# A nanobody against thioredoxin

The target is thioredoxin from an Omnitrophica bacterium.

Target sequence: MEKKLTGENFETEVIDSQTPVLVDFWAPWCGPCKMISPYIEELAKEYEGRLKVCKLSVDDAPEIATKYTIMSIPALMIFKEGKVMEKRAGAIGKSELEKFIRPYVA

Starting nanobody, numbered sequentially along the chain: EVQLVESGGGLVQPGGSLRLSCAASGGSSSVKPMGWFRQAPGKEREFVAAIKFSTLITAYADSVKGRFTISADNSKNTAYLQMNSLKPEDTAVYYCAKMSSEDANDWGQGTLVTVSS

Modelled complex:
């Protein structure tokens, strides 16, 4: 299950995480964001314990979206040991999402 | 009582460009995101692009990403859709909308875009 991020928990859940973190940047008004949500849920279950999956609404935490230069959504970022490892914008299918994640997960 | 007026549609050859405008008037204090949808004959209306005026963060359908650019002018309460590298499959009536979620609440009248050789 995806963890909801806020300005208050981002550091603890993402930066301080001992496992790689996938962050899904989204908003309620983003049509394509809903298309990828089921794929993210499937992969969160598949990689449980090896990947932390989080989501952040750019409406709820715009300062974080600004910090990481999120200009278009959906956007995905992978964090490992508190650092950005990969960033991708745009809707993608499950196969592409898995390819995006696989290099960063043990 | 928000009113949305689209303009800029027309006939263009494949590979051409058009710029659509959507001016909002009435309910003037709305800060809801604005978006574009399109409907080709015999097909369902589909999401094209949206922008949040306060942050300028955008969202695009995969089919138009890299070819279409949505932008906003907060001072004019207007959204624009720059459409480049147009293809025959982009032919549709384009509707502007104000959005409260993934669903649109207020629609314009539509502007026809025809891409044909």
């Amino acid at each position: 299950m995806e963890k909801k991020l806020t300005g208050e928990n981002f550091e603890t859940e993402v930066i301080d995480s001992q496992t790689p973190v996938l962050v899904d940047f989204w908003a309620p008004w983003c049509g394509p964001c809903k298309m990828i949500s089921p794929y993210i849920e499937e992969l969160a279950k598949e990689y449980e314990g090896r990947l932390k999956v989080c989501k952040l609404s750019v409406d709820d935490a715009p300062e974080i979206a600004t910090k990481y230069t999120i200009m278009s959504i959906p956007a995905l970022m992978i964090f490992k040991e508190g650092k950005v490892m990969e960033k991708r914008a745009g809707a993608i299918g499950k196969s592409e999402l898995e390819k995006f994640i696989r290099p960063y997960v043990a | 009582e928000v009113q949305l007026v689209e303009s800029g549609g027309g006939l263009v050859q494949p590979g051409g460009s058009l710029r659509l405008s959507c001016a909002a008037s009435g309910g003037s204090s709305s800060v809801k995101p604005m978006g574009w949808f399109r409907q080709a004959p015999g097909k369902e209306r589909e999401f094209v692009a949206a922008i949040k005026f306060s942050t300028l963060i955008t969202a695009y359908a995969d089919s138009v990403k890299g070819r279409f650019t949505i932008s906003a002018d907060n001072s004019k309460n207007t959204a624009y859709l720059q459409m480049n590298s147009l293809k025959p499959e982009d032919t549709a009536v384009y509707y502007c909308a104000k959005m409260s979620s993934e669903d649109a609440n207020d629609w314009g009248q539509g502007t026809l875009v025809t891409v044909s050789s």

All structures and binding changes here were predicted by computation, and none was checked by measurement.

## CDR2 and its neighbours

We began with P33T+K52L+T58S+M99S, and the model predicted greatly impaired binding. Binder Lys52 had formed a salt bridge with target Asp59, whereas leucine only touched the target's Trp29 and Val58. Thr33 kept proline's contact with Trp29, but Ser99 hardly reached the ring that Met99 had rested against. Ser58 lost threonine's hydrogen bonds to target Ser72, and binder Lys65 lost its bond to the target's Ala89 backbone. No single mutation could be blamed.

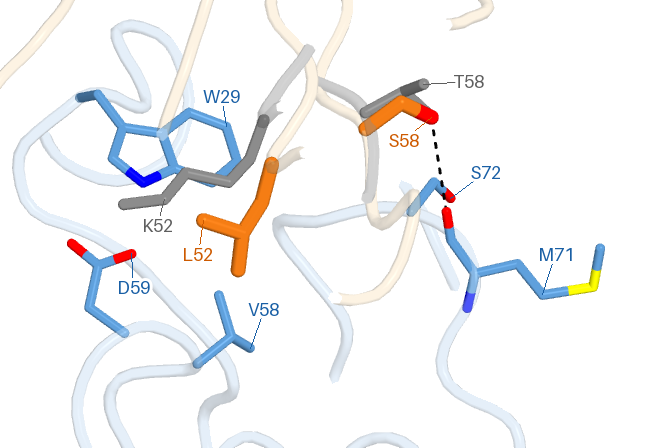
T58S and K52L near target Trp29, Asp59, Met71 and Ser72, with old side chains gray, new ones orange and target residues blue. In every panel, a dashed line is a polar contact in that particular model; the discussion ignores those that don't recur across predictions.

Next came T58S alone, predicted to bind about as tightly as the running best, still the starting design. The bonds to target Ser72 disappeared again, but the backbone still paired with target Met71 and Ile73. That pairing apparently mattered more than the side chain.

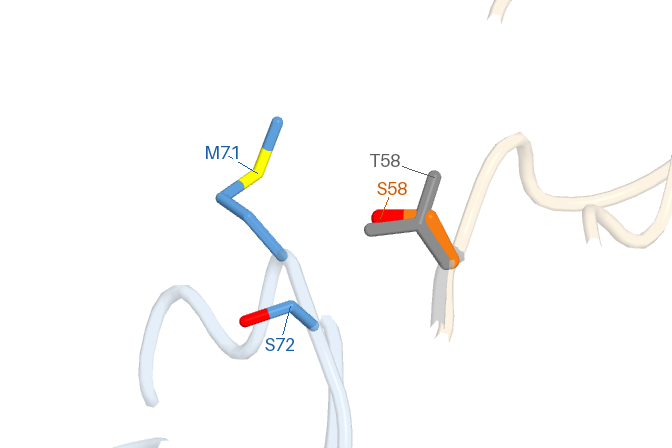
T58S beside target Met71 and Ser72.

Variant I57Q brought a large loss in predicted affinity. Isoleucine had nestled against the target's Val58 and Ile73. Glutamine kept Val58, reached Trp29 and Met71 and hydrogen-bonded to the Ile70 backbone, but left Ile73, while binder Thr58 lost its bonds to Ser72. A polar amide seemed a poor match for this greasy patch.

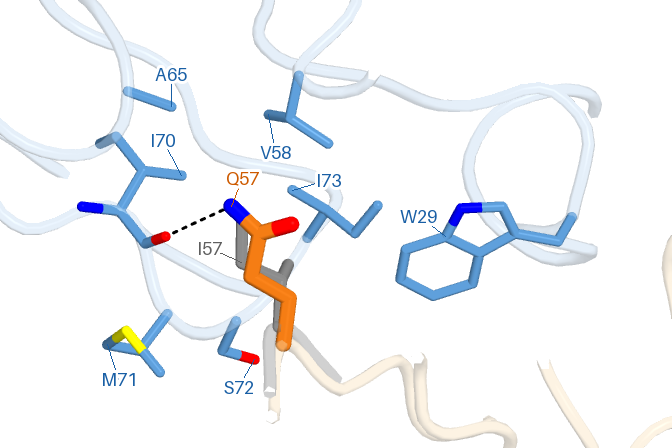
I57Q among target Val58, Ile70, Met71 and Ile73.

For L56Q+A59W+S101F+E102I, predicted binding fell steeply. The model could not place the binder reliably, so there were no new contacts to read. Binder Ala59 had sat against target Cys30 and Ile73, where tryptophan may not fit, though the other mutations could have contributed.

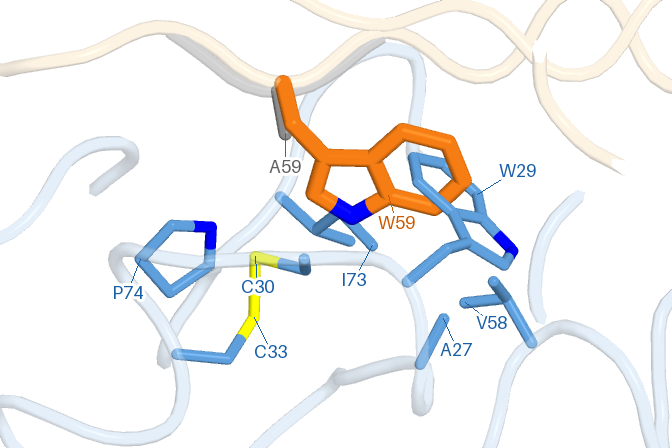
A59W laid onto the earlier pose, near target Cys30 and Ile73.

## Position 99 and the CDR2 strand

With M99I, in CDR3, the model reported improved binding. Both methionine and isoleucine lay against target Trp29, so the contacts alone did not explain the gain. Perhaps the stiffer, branched side chain supported the ring better. This became the running best.

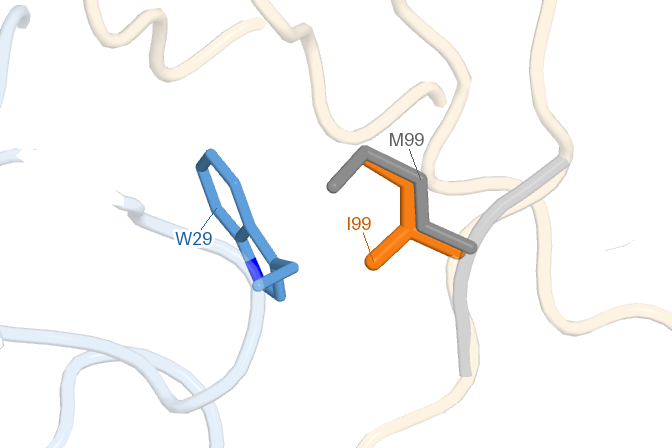
M99I beside target Trp29.

We then evaluated T58N, which was expected to bind about as tightly as the running best. Asparagine retained the backbone pairing with target Met71 and Ile73, along with hydrogen bonding to Ser72. Threonine stayed.

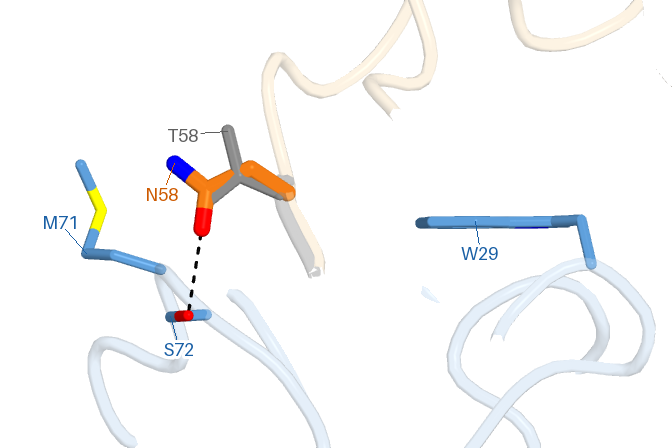
T58N beside target Met71 and Ser72.

Variant I57S showed a large loss in computed affinity, and no dependable complex emerged. Isoleucine had covered the target's Val58, Ser72 and Ile73, and small, polar serine presumably could not. As with glutamine, the result suggested that this patch needed hydrophobic bulk.

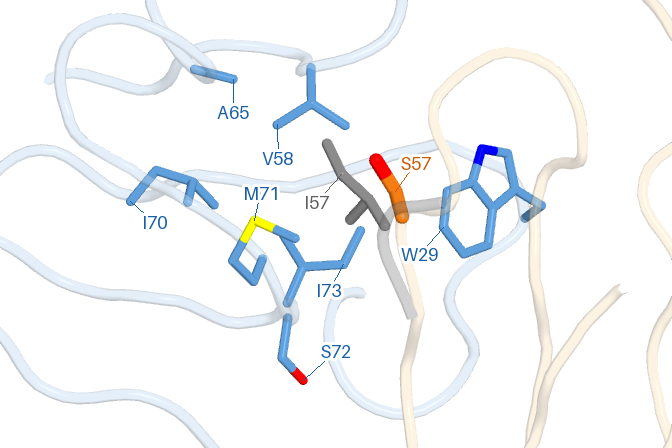
I57S laid onto the earlier pose, near target Val58, Ser72 and Ile73.

For T58V, predicted binding stayed about level, and the running best stood. Valine has threonine's shape without the hydroxyl. It touched target Ser72 without hydrogen bonding, while the pairing with Met71 and Ile73 persisted, again pointing to the backbone as this position's main contribution.

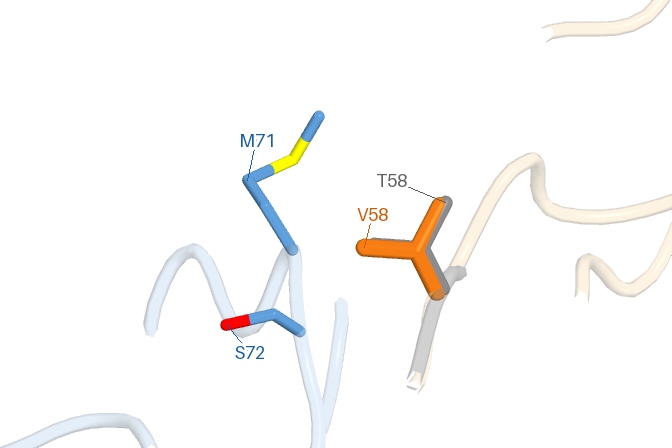
T58V beside target Met71 and Ser72.

The model's verdict on A59D was greatly impaired binding, with no trustworthy pose. Aspartate would put a charge where alanine's methyl had met target Cys30 and Ile73, and burying a charge against nonpolar groups is usually costly.

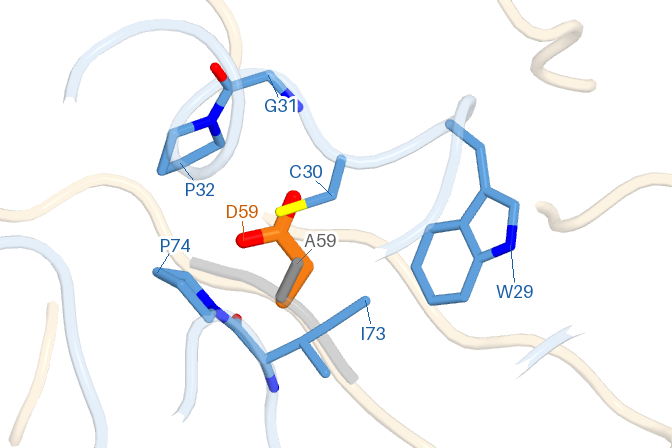
A59D near target Cys30, Pro32 and Ile73.

Next was I51L+L56V+T58R+A59S, a looser binder than the running best by prediction. Leu51 newly grazed target Trp29, Val56 made fuller contact with Met71, and Ser59 added a hydrogen bond to the Ile73 backbone. Arg58 kept the backbone pairing but lost the bonds to Ser72. The added contacts brought no net benefit, and the cause of the decline was unclear.

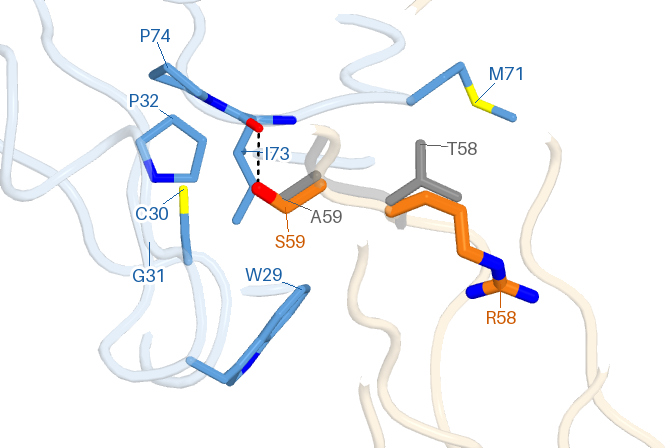
T58R and A59S near target Cys30, Met71 and Ile73.

## Around the target's Trp29

Variant A50W+K52G+T55W+I99V gave a large loss in predicted affinity and could not be placed with confidence. Binder Ala50, Lys52 and Ile99 had all touched target Trp29, while Thr55 had only brushed Pro62. Adding bulk at one side of Trp29 and removing it elsewhere may have spoiled the fit around the ring.

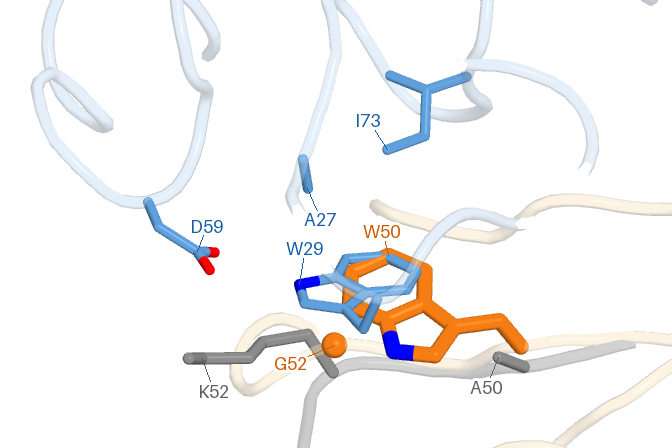
A50W and K52G laid onto the earlier pose, near target Trp29 and Asp59.

For I99E, predicted binding went down. Unlike isoleucine, glutamate made no lasting contact with the target. Binder Pro33 also left Trp29, although Met34 now touched it, and Thr58 lost a bond to Ser72. A carboxylate was probably a poor partner for the aromatic ring.

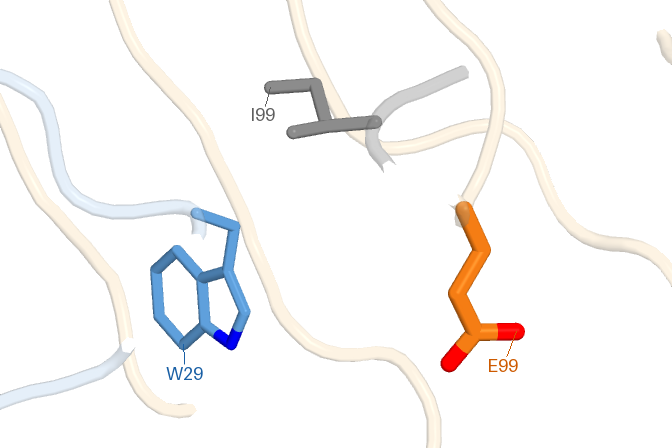
I99E near target Trp29.

The model returned greatly impaired binding for K52N+T58Q+A59F+S101W, without a reliable arrangement of the chains. Lysine's charge was gone, and aromatic rings replaced small binder residues facing target Cys30 and Pro28. Crowding at position 59 was again plausible, but was not isolated.

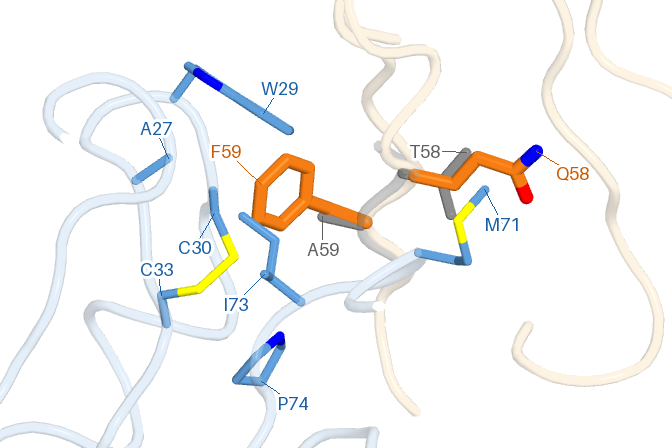
A59F and T58Q laid onto the earlier pose, near target Cys30, Met71 and Ile73.

We next evaluated A50L+L56N+I57L+S101G, predicted to bind far more loosely than the running best. Its pose was also uncertain. Leu50 may have crowded target Trp29, or Leu57 may have fitted Val58 and Ile73 less well than isoleucine, but these effects could not be separated from the rest.

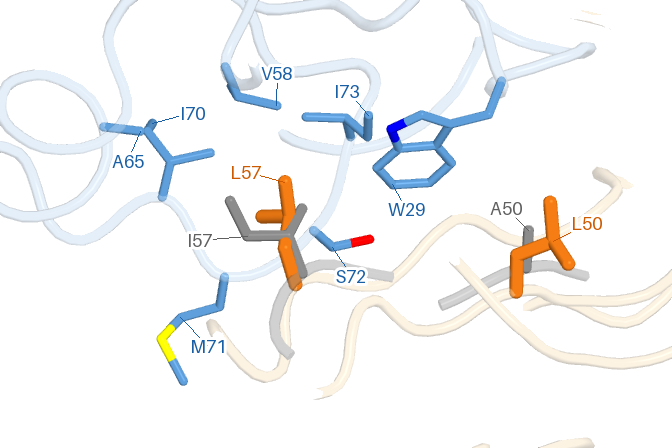
I57L and A50L near target Trp29, Val58 and Ile73.

Variant P33T, in CDR1, left computed affinity essentially unchanged. Threonine touched target Trp29 as proline had, suggesting that proline's ring was not essential. New contacts appeared elsewhere, including a backbone hydrogen bond from binder Ser101 to Trp29, but yielded no clear gain, so proline stayed.

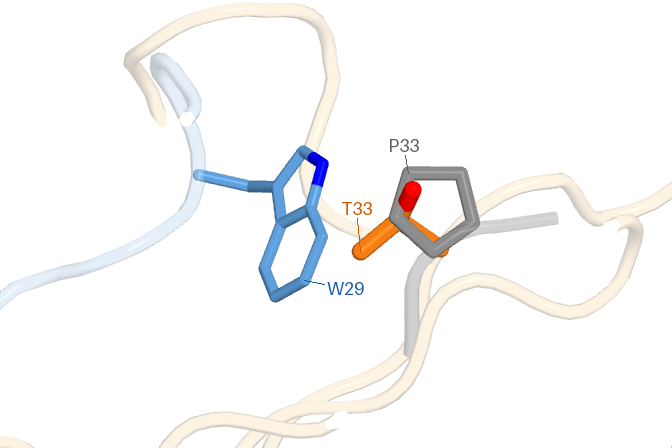
P33T beside target Trp29.

For I99A, the predicted direction was downward. Alanine scarcely reached target Trp29, which isoleucine had met closely. Together with the glutamate result, this suggested that position 99 needed both reach and nonpolar character.

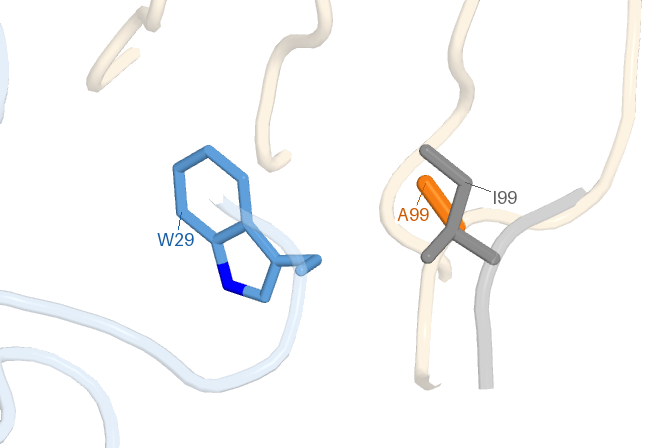
I99A near target Trp29.

## The CDR2 turn and the CDR3 loop

With L56P, the model indicated impaired binding. Leucine and proline each only skimmed target Met71, so the contacts offered no explanation. Proline might have strained the backbone leading into binder Ile57 and Thr58.

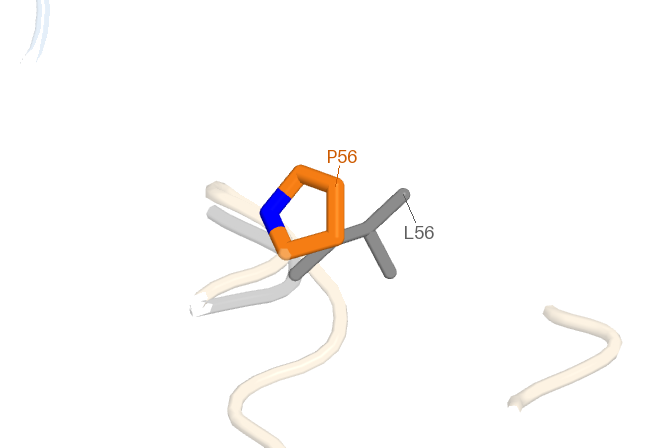
L56P, with no target residue close enough to be drawn.

Then we evaluated K52S+S101N+E102L+N105I, predicted to bind more tightly than the running best. Glu102 had made no persistent contact in that design. Leu102 formed a backbone hydrogen bond with target Pro28 and lay against Trp29, Cys30, Gly31 and Lys34. Asn101 kept serine's contact with Pro28, and position 105 remained out of steady contact. Ser52 still touched Trp29 but gave up the salt bridge to target Asp59, which was therefore dispensable in this combination. Leucine's new footprint was the likeliest source of the gain, though no variant isolated it. All four mutations were carried forward.

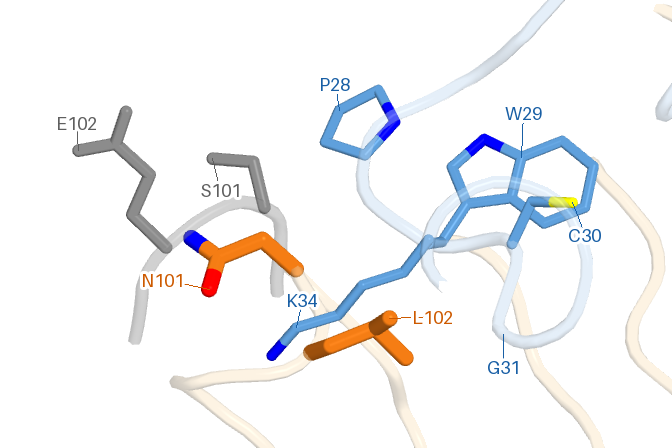
E102L and S101N near target Pro28, Trp29, Cys30, Gly31 and Lys34, with the old binder laid onto the new pose.

Variant N101Y produced a large loss in predicted affinity. Tyrosine still touched target Pro28, but neighbouring binder Leu102 lost its backbone bond to Pro28 and its contacts with Trp29 and Gly31. The bulky ring probably shifted the loop, which would fit an important role for Leu102.

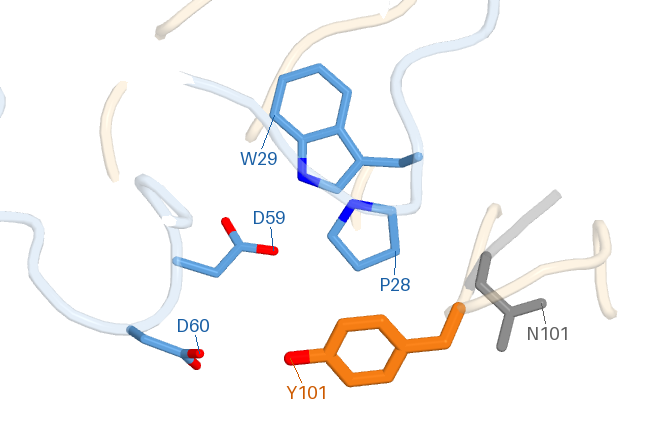
N101Y near target Pro28, Trp29, Asp59 and Asp60.

## What this target wants

The best design overall carried K52S+M99I+S101N+E102L+N105I. It was predicted to bind better than the starting nanobody, with a confidently modelled interface.

Final sequence: EVQLVESGGGLVQPGGSLRLSCAASGGSSSVKPMGWFRQAPGKEREFVAAISFSTLITAYADSVKGRFTISADNSKNTAYLQMNSLKPEDTAVYYCAKISNLDAIDWGQGTLVTVSS

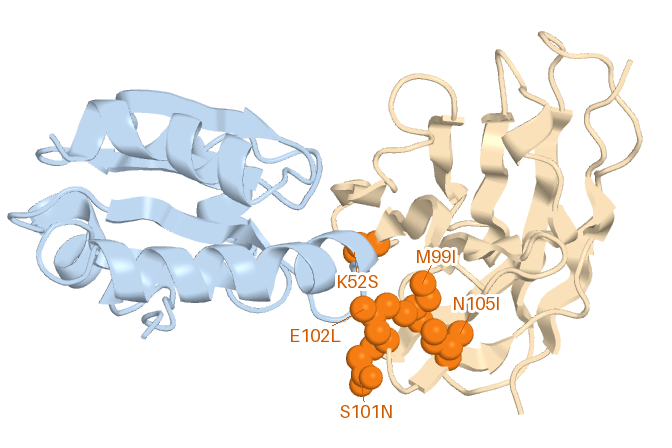
The final complex, with the target pale blue, the binder pale orange and side chains that differ from the start as orange spheres.

The predictions favored a close fit around target Trp29, supplied by binder Pro33, Ala50, Ser52, Ile99 and Leu102. Position 99 did best with a substantial hydrophobic side chain, isoleucine beating methionine, alanine and glutamate, while position 33 also accepted threonine. The favored CDR3 combined Leu102 with a modest polar residue at 101, and the salt bridge from position 52 was not required in that setting.

Along CDR2, they favored isoleucine at 57 against target Val58 and Ile73, backbone pairing from position 58 to Met71 and Ile73, and little alanine at 59 against Cys30 and Ile73. Threonine, serine, asparagine and valine served about equally at 58. Framework residues completed the interface, Phe47 meeting the target from Cys30 to Pro32 and Lys65 bonding to the Ala89 backbone, though neither was mutated.

The predictions argued against polar residues at 57, negative charge at 59 or 99, proline at 56 and tyrosine at 101. Bulky residues at 50 and 59 also looked unfavorable, although they were only tried alongside other mutations.